The target is a TraK C-terminal domain-containing protein from Gammaproteobacteria, possibly just one domain of it. The binding site is a largely hydrophobic stretch of beta strands, bordered by loops and a few charged residues.

The target sequence: MTISQAVRGGKLPAGWYQVPVTKETLQAPAGLSSVADAVWTGNHLKMVRFAVENKTLSALNIRESDFWQPGTRAVMFSQPASQLLAGARMDVYVIRDGEGN

The starting design, a 93-residue minibinder: MTDEEVKKFLPSVSSKKELTENVKIAITMPQFQKFNGEPEAPNQRFYFKDYILVLEVDKDGNPTGYLKAVDEKGNSAELYIDKEGNLYLLKIN

This is the structural model for those sequences.
């Protein structure tokens, strides 16, 4: 992606802005690692992008509900998937209740 | 769409207001994916409580306003959200 592609898709949705990544954790099936690498806030909500990787030598079954925890409003995968192959990565977007409600 | 329709067809959702808020979140996700350099065809599937919201997108990956809410049993509600944010129930399957 070029520098101009860093703004591809235009702008963040109205009312949302990016904030520094803080300590964020993700409930995930055993064998997956996760690292939060972006956070956005808006409308009393927080969206966190987690880079998720299958650290095992086997395919792992996954569903959006596997990433649901108290305070979760929505979960979306970066692409449709029911499995994450050995060593594969994907992004998981989690929308949560924001701080200071 | 009315709170009575939500209670009847999407009982895990507390109110029309809650459903509308989550539909608005779902229709913003393609834009987040594009901003982040995601694949050319953004994922149209969004998990919310006991439902998957499945968005319709055009050829450029932009949401059209049409979507389905699908429960774990495969029942679905076909919905439309207009540019003012009004949510409509089109069909139950």
């Amino acid at each position: 992606m070029t520098i101009s592609q860093a703004v591809r898709g235009g702008k963040l949705p109205a009312g949302w802005y990016q904030v520094p990544v803080t300590k964020e954790t993700l409930q995930a099936p055993a064998g997956l690692s996760s690292v939060a690498d972006a956070v956005w806030t808006g409308n009393h909500l927080k969206m966190v992008r987690f880079a998720v990787e299958n650290k095992t030598l086997s395919a792992l079954n996954i569903r959006e509900s596997d990433f649901w925890q108290p305070g979760t409003r929505a979960v979306m995968f970066s692409q449709p998937a029911s499995q994450l192959l050995a060593g594969a990565r994907m992004d998981v977007y989690v929308i949560r209740d924001g701080e200071g409600n | 769409m009315t709170d009575e329709e939500v209670k009847k067809f999407l009982p895990s959702v507390s109110s029309k207001k809650e459903l509308t808020e989550n539909v608005k979140i779902a229709i913003t996700m393609p834009q987040f994916q594009k901003f982040n350099g995601e694949p050319e065809a953004p994922n149209q599937r969004f998990y919310f409580k006991d439902y998957i919201l499945v968005l319709e997108v055009d050829k450029d990956g932009n949401p059209t306003g049409y979507l389905k809410a699908v429960d774990e049993k495969g029942n679905s509600a076909e919905l439309y959200i207009d540019k003012e944010g009004n949510l409509y129930l089109l069909k139950i399957n």

All structures and binding effects here are computed, with nothing measured at the bench. The binder lays its second helix across the site and pairs its first strand with the target's backbone at Val75. Each mutant is built on, and compared with, the best design so far, which we call the parent sequence.

Would E21D hurt how this binder sticks to the target? Yes, it's predicted to hurt badly. Glu21, on the binder's second helix, forms a salt bridge with the target's Arg73, and with aspartate no reliable binding arrangement emerges. Aspartate keeps the charge but is one carbon shorter, so reach may be the problem.

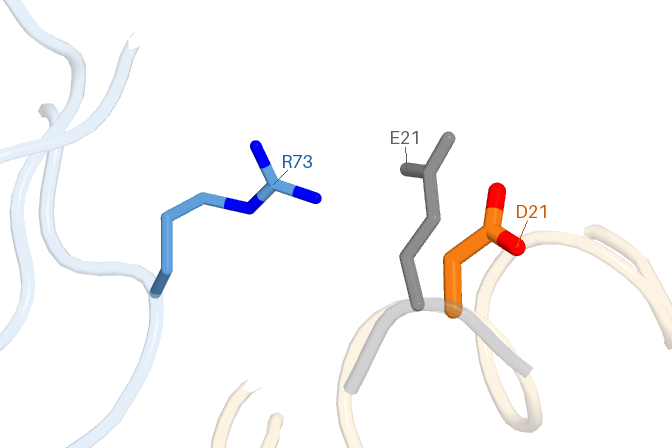
E21D beside the target's Arg73, with the old side chain in gray, the new one in orange and target residues in blue. Only one of the repeated predictions is pictured each time, with dashes for its possible hydrogen bonds; the text goes by what most predictions agree on, which may be fewer bonds.

Does R45I strengthen the binder's hold? No, predicted binding gets much weaker. Arg45, on the binder's first strand, pairs with the target's Glu64. Isoleucine cannot make that salt bridge, which may be why this mutant has no convincing placement.

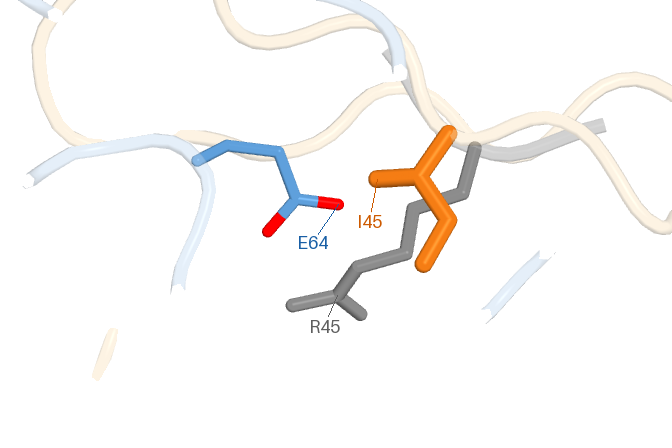
R45I near the target's Glu64.

How would binding shift if the binder took on F35A? It would probably strengthen a great deal. Phe35, on the binder's helix, rests against the target's Lys11 and Leu12, whereas alanine sits against Gly9. Shedding the ring may let the helix resettle: binder Gln33 gains a backbone hydrogen bond to Lys11, and the target's Arg73 trades its salt bridge with Glu21 for a hydrogen bond with binder Asn22. This mutant becomes the parent sequence.

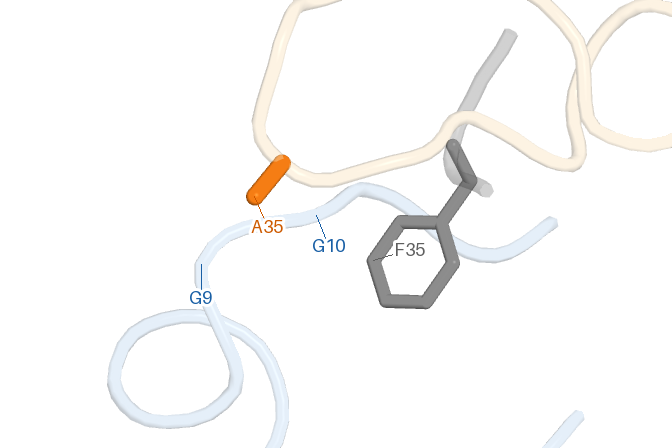
F35A beside the target's Gly9 and Gly10.

Would N36L hurt binding? Yes, it's predicted to. The binder's Asn36 now has no steady partner, and leucine reaches the target's Trp40 and Tyr93. That looks like a sensible hydrophobic match, but the new Gln33 backbone bond and Ala35's contact with Gly9 disappear, perhaps outweighing the gain.

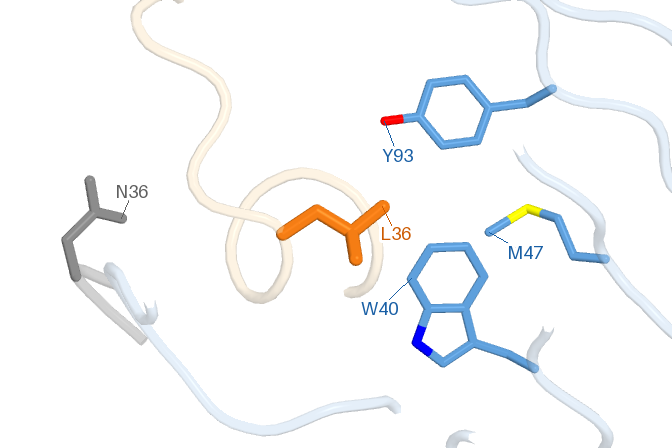
N36L with the target's Trp40, Met47 and Tyr93.

Does E40V tighten the binder's grip? No, modelled binding falls sharply. In this parent sequence, the binder's loop residue Glu40 forms a salt bridge with the target's Arg49, hydrogen bonds to Tyr93 and leans on Trp40. Valine keeps none of this and the binder shifts, suggesting that the glutamate anchors this arrangement.

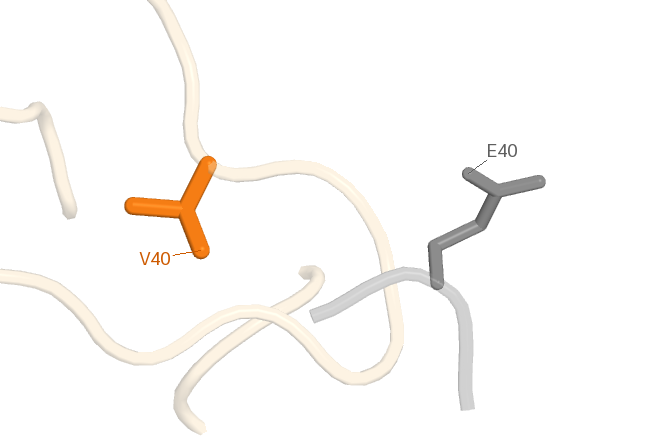
E40V, with no target residue close enough to be drawn.

How would binding change with P30V/N36L/F46V? It would probably strengthen. Val30 grazes the target's Met76 where proline had no steady contact, Leu36 meets Trp40 and Tyr93, and Val46 keeps phenylalanine's contact with Met76. The binder's helix also gains packing against the target's Trp16, Ala74 and Ile95. No single mutation can take the credit, though N36L evidently fares differently in company. All three join the parent sequence.

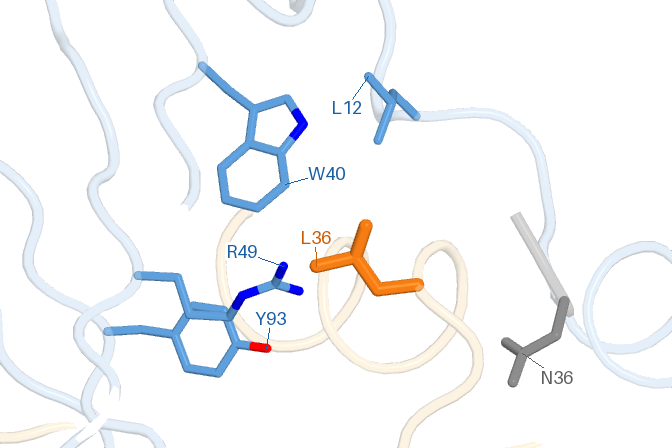
N36L, one of the three mutations, with the target's Leu12, Trp40, Arg49 and Tyr93.

Would M29I/N43S/F48W hurt how the binder sticks? Yes, a large loss is predicted. Branched Ile29 loses flexible methionine's contacts with the target's Ala74 and Val94. Ser43 drops asparagine's hydrogen bond to the target's Phe77 backbone, and Trp48 only skims Trp68 and Arg73, where phenylalanine lay against Arg73 and Ala74. Any of these could contribute.

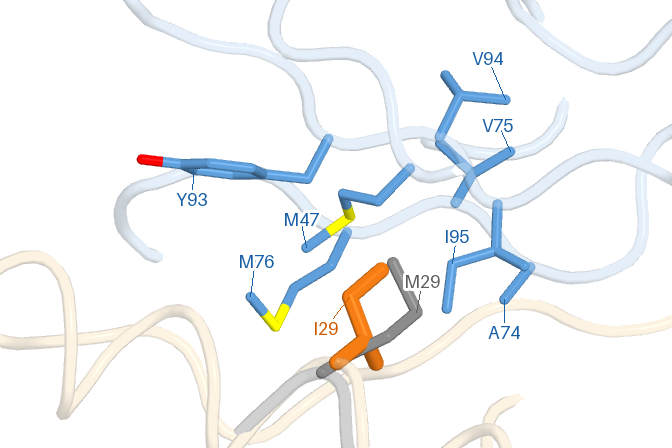
M29I among target residues including Met47, Ala74, Met76 and Val94.

Does Y47A strengthen the hold? No, predicted binding stays roughly where it was. The binder's Tyr47 lies against the target's Glu64, Ser65, Trp68 and Val75. Alanine keeps just the Glu64 contact and the backbone hydrogen bond to Val75, so strand pairing may matter more than the ring. The parent sequence keeps tyrosine.

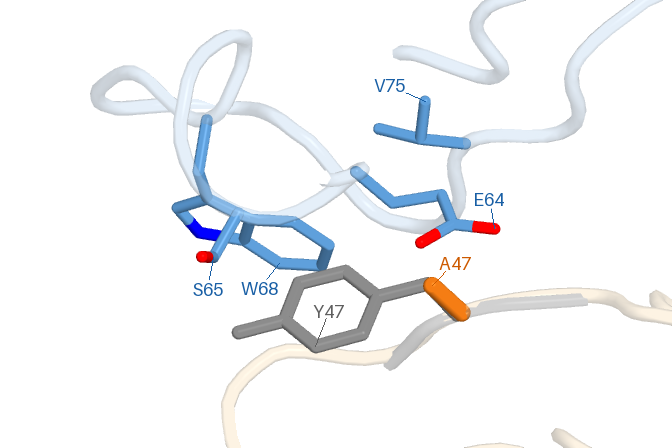
Y47A with the target's Glu64, Ser65, Trp68 and Val75.

How would binding shift if the current parent sequence took on E40V? It would probably strengthen. By now Glu40 has no steady target contact, so there is no salt bridge to sacrifice. Valine merely brushes the target's Gln79, and the benefit may come from its neighbors: binder Pro39 gains a backbone hydrogen bond to Gln79, Ala41 meets Pro80 and Gln44 meets Met76, although binder Asn43 loses its contacts. E40V is carried forward.

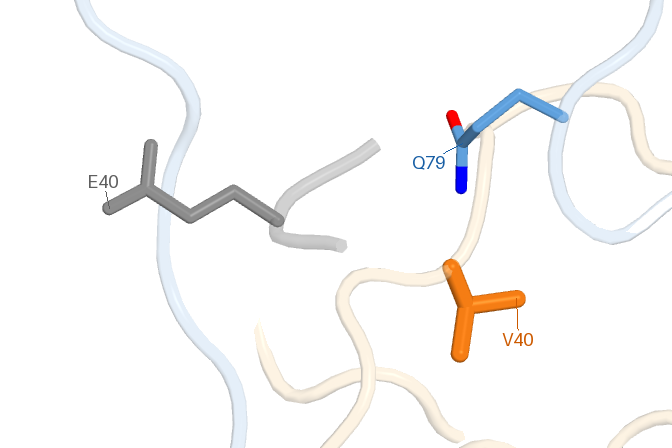
E40V near the target's Gln79.

Would F32L hurt binding? No, likely no real effect. The binder's Phe32 nestles among the target's Leu12, Pro13, Trp16, Trp40 and Met47. Leucine reaches all but Leu12, so a smaller hydrophobic side chain seems adequate. Phe32 stays.

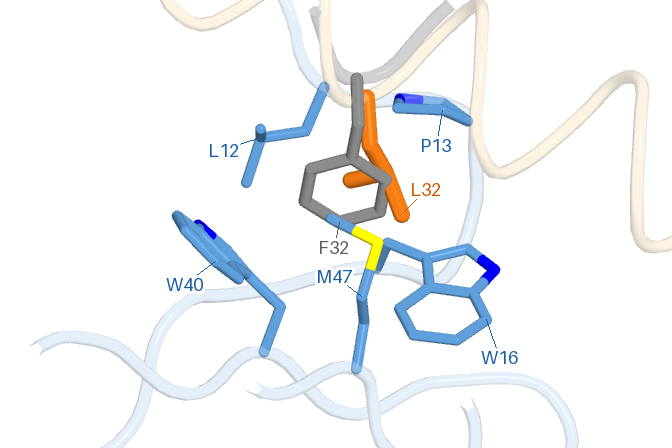
F32L among the target's Leu12, Pro13, Trp16, Trp40 and Met47.

Does V30E improve the binder's hold? No, binding is predicted to get far weaker. Val30 lightly touches the target's Met76, while the glutamate mutant cannot be placed with confidence. Losing so light a contact explains little, but a charge beside this hydrophobic surface may be costly.

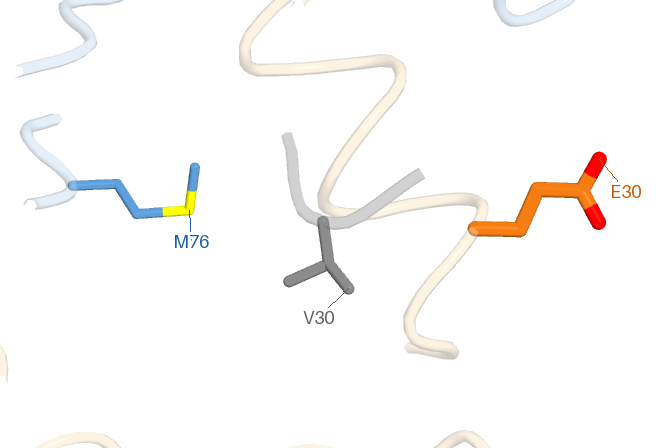
V30E near the target's Met76.

What would G37Q do to binding? It would probably not shift. The binder's loop residue Gly37 only grazes the target's Gly9, and glutamine finds no lasting partner, so little seems at stake. Glycine stays.

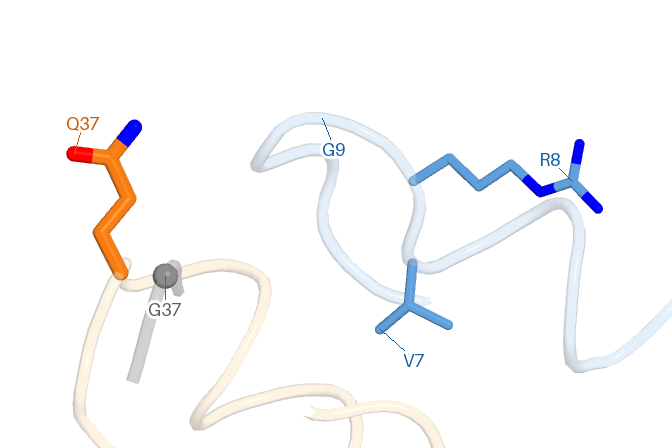
G37Q near the target's Val7, Arg8 and Gly9.

Would K49A loosen the binder's grip? No, little change is expected. Lysine and alanine at this binder loop position both touch the target's Trp68, suggesting that neither length nor charge is needed. The parent sequence is unchanged.

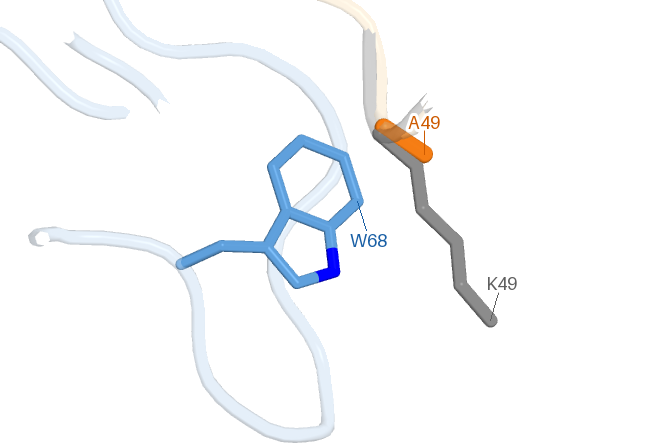
K49A beside the target's Trp68.

Does Q33E/L36F/V40I strengthen binding? No, it's predicted to weaken. Glu33 still touches the target's Met76 but loses glutamine's hydrogen bond to the Ser78 backbone, plausibly because its side chain cannot donate one. Phe36 keeps the target's Trp40 but leaves Tyr93 for Val7 and Leu12, and Ile40 loses valine's light touch on Gln79. Binder Glu38 also loses its hydrogen bond to Tyr93. The three mutations' effects cannot be separated.

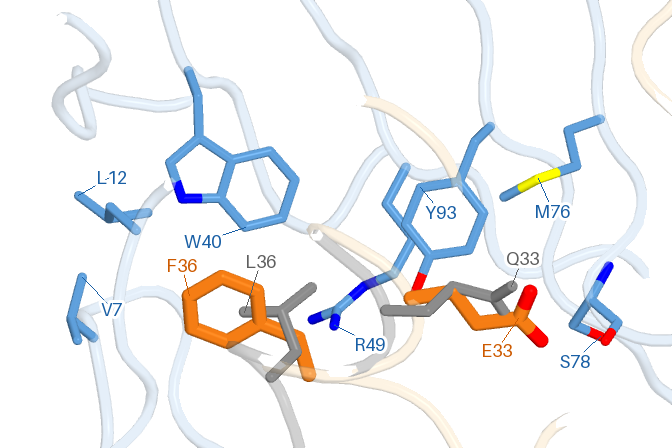
L36F and Q33E with target residues including Trp40, Met76, Ser78 and Tyr93.

How would binding respond to D60L? It would probably stay put. The binder's Asp60 sits in a loop with no steady target contact, and leucine just brushes the target's Arg8, apparently too peripheral to matter. It is not kept.

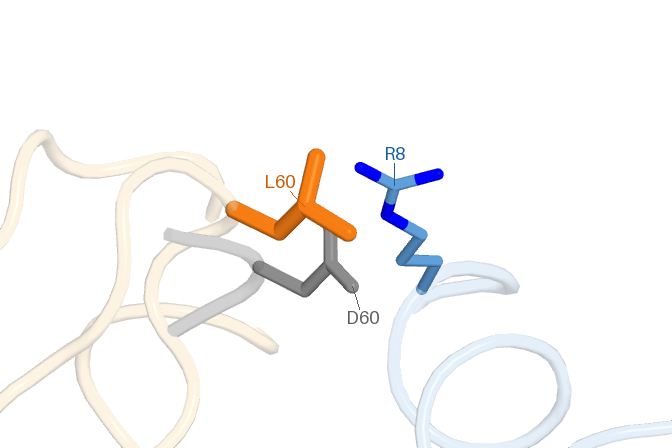
D60L near the target's Arg8.

Would L36M/E38D/F48V hurt how the binder sticks? Yes, it's predicted to hurt. Met36 keeps the target's Trp40 but loses Tyr93. The shorter Asp38 still hydrogen bonds to Tyr93 but no longer packs against it, and remains near the like-charged target Asp91. Val48 only skims the target's Arg73 and Ala74, where phenylalanine rested. Thinner packing across all three positions is a plausible cause.

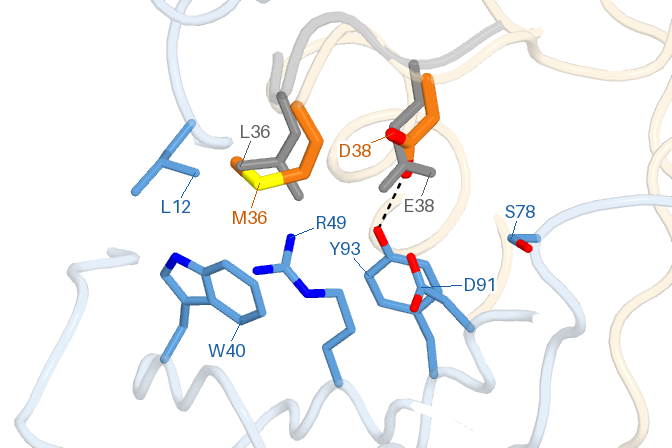
L36M and E38D with target residues including Trp40, Asp91 and Tyr93.

The best design in the series carries P30V/F35A/N36L/E40V/F46V. It is predicted to bind far better than the start, with a confidently modelled interface.

Its sequence: MTDEEVKKFLPSVSSKKELTENVKIAITMVQFQKALGEPVAPNQRVYFKDYILVLEVDKDGNPTGYLKAVDEKGNSAELYIDKEGNLYLLKIN

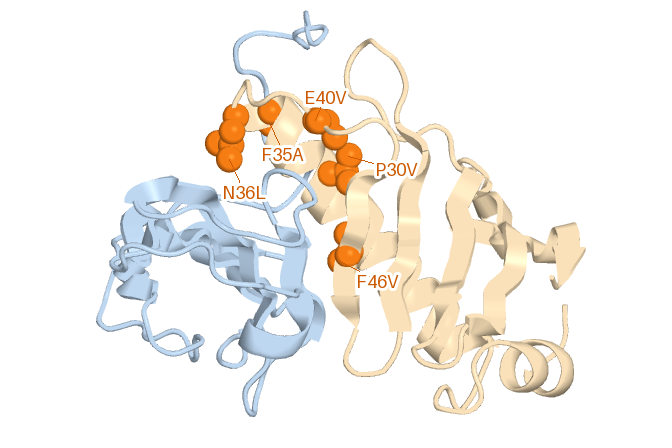
The final complex, with the target in pale blue, the binder in pale orange and side chains that differ from the start as orange spheres.

For this target, the predictions favor a hydrophobic helix face beside a paired strand. On the binder's helix, Ile25 and Met29 cover the target's Leu45, Met47 and Ile95, phenylalanine or leucine at 32 fits against Trp16 and Trp40, and Leu36 spans Trp40 and Tyr93, though it is favored only when introduced with Val30 and Val46. Small alanine suits position 35. The binder's Gln33, Glu38 and Gln44 supply hydrogen bonds, Arg45 offers a positive charge to the target's Glu64, and the backbone at 47 pairs with Val75, with Phe48 packing alongside. Binder positions 37, 47, 49 and 60 tolerate the replacements tried.

The predictions argue against a bulky ring at binder position 35, a negative charge at 30, losing the arginine at 45 and, at least in the starting design, shortening Glu21. Position 40 depends on its surroundings: glutamate is favored while it reaches the target's Arg49, and valine once that salt bridge is gone.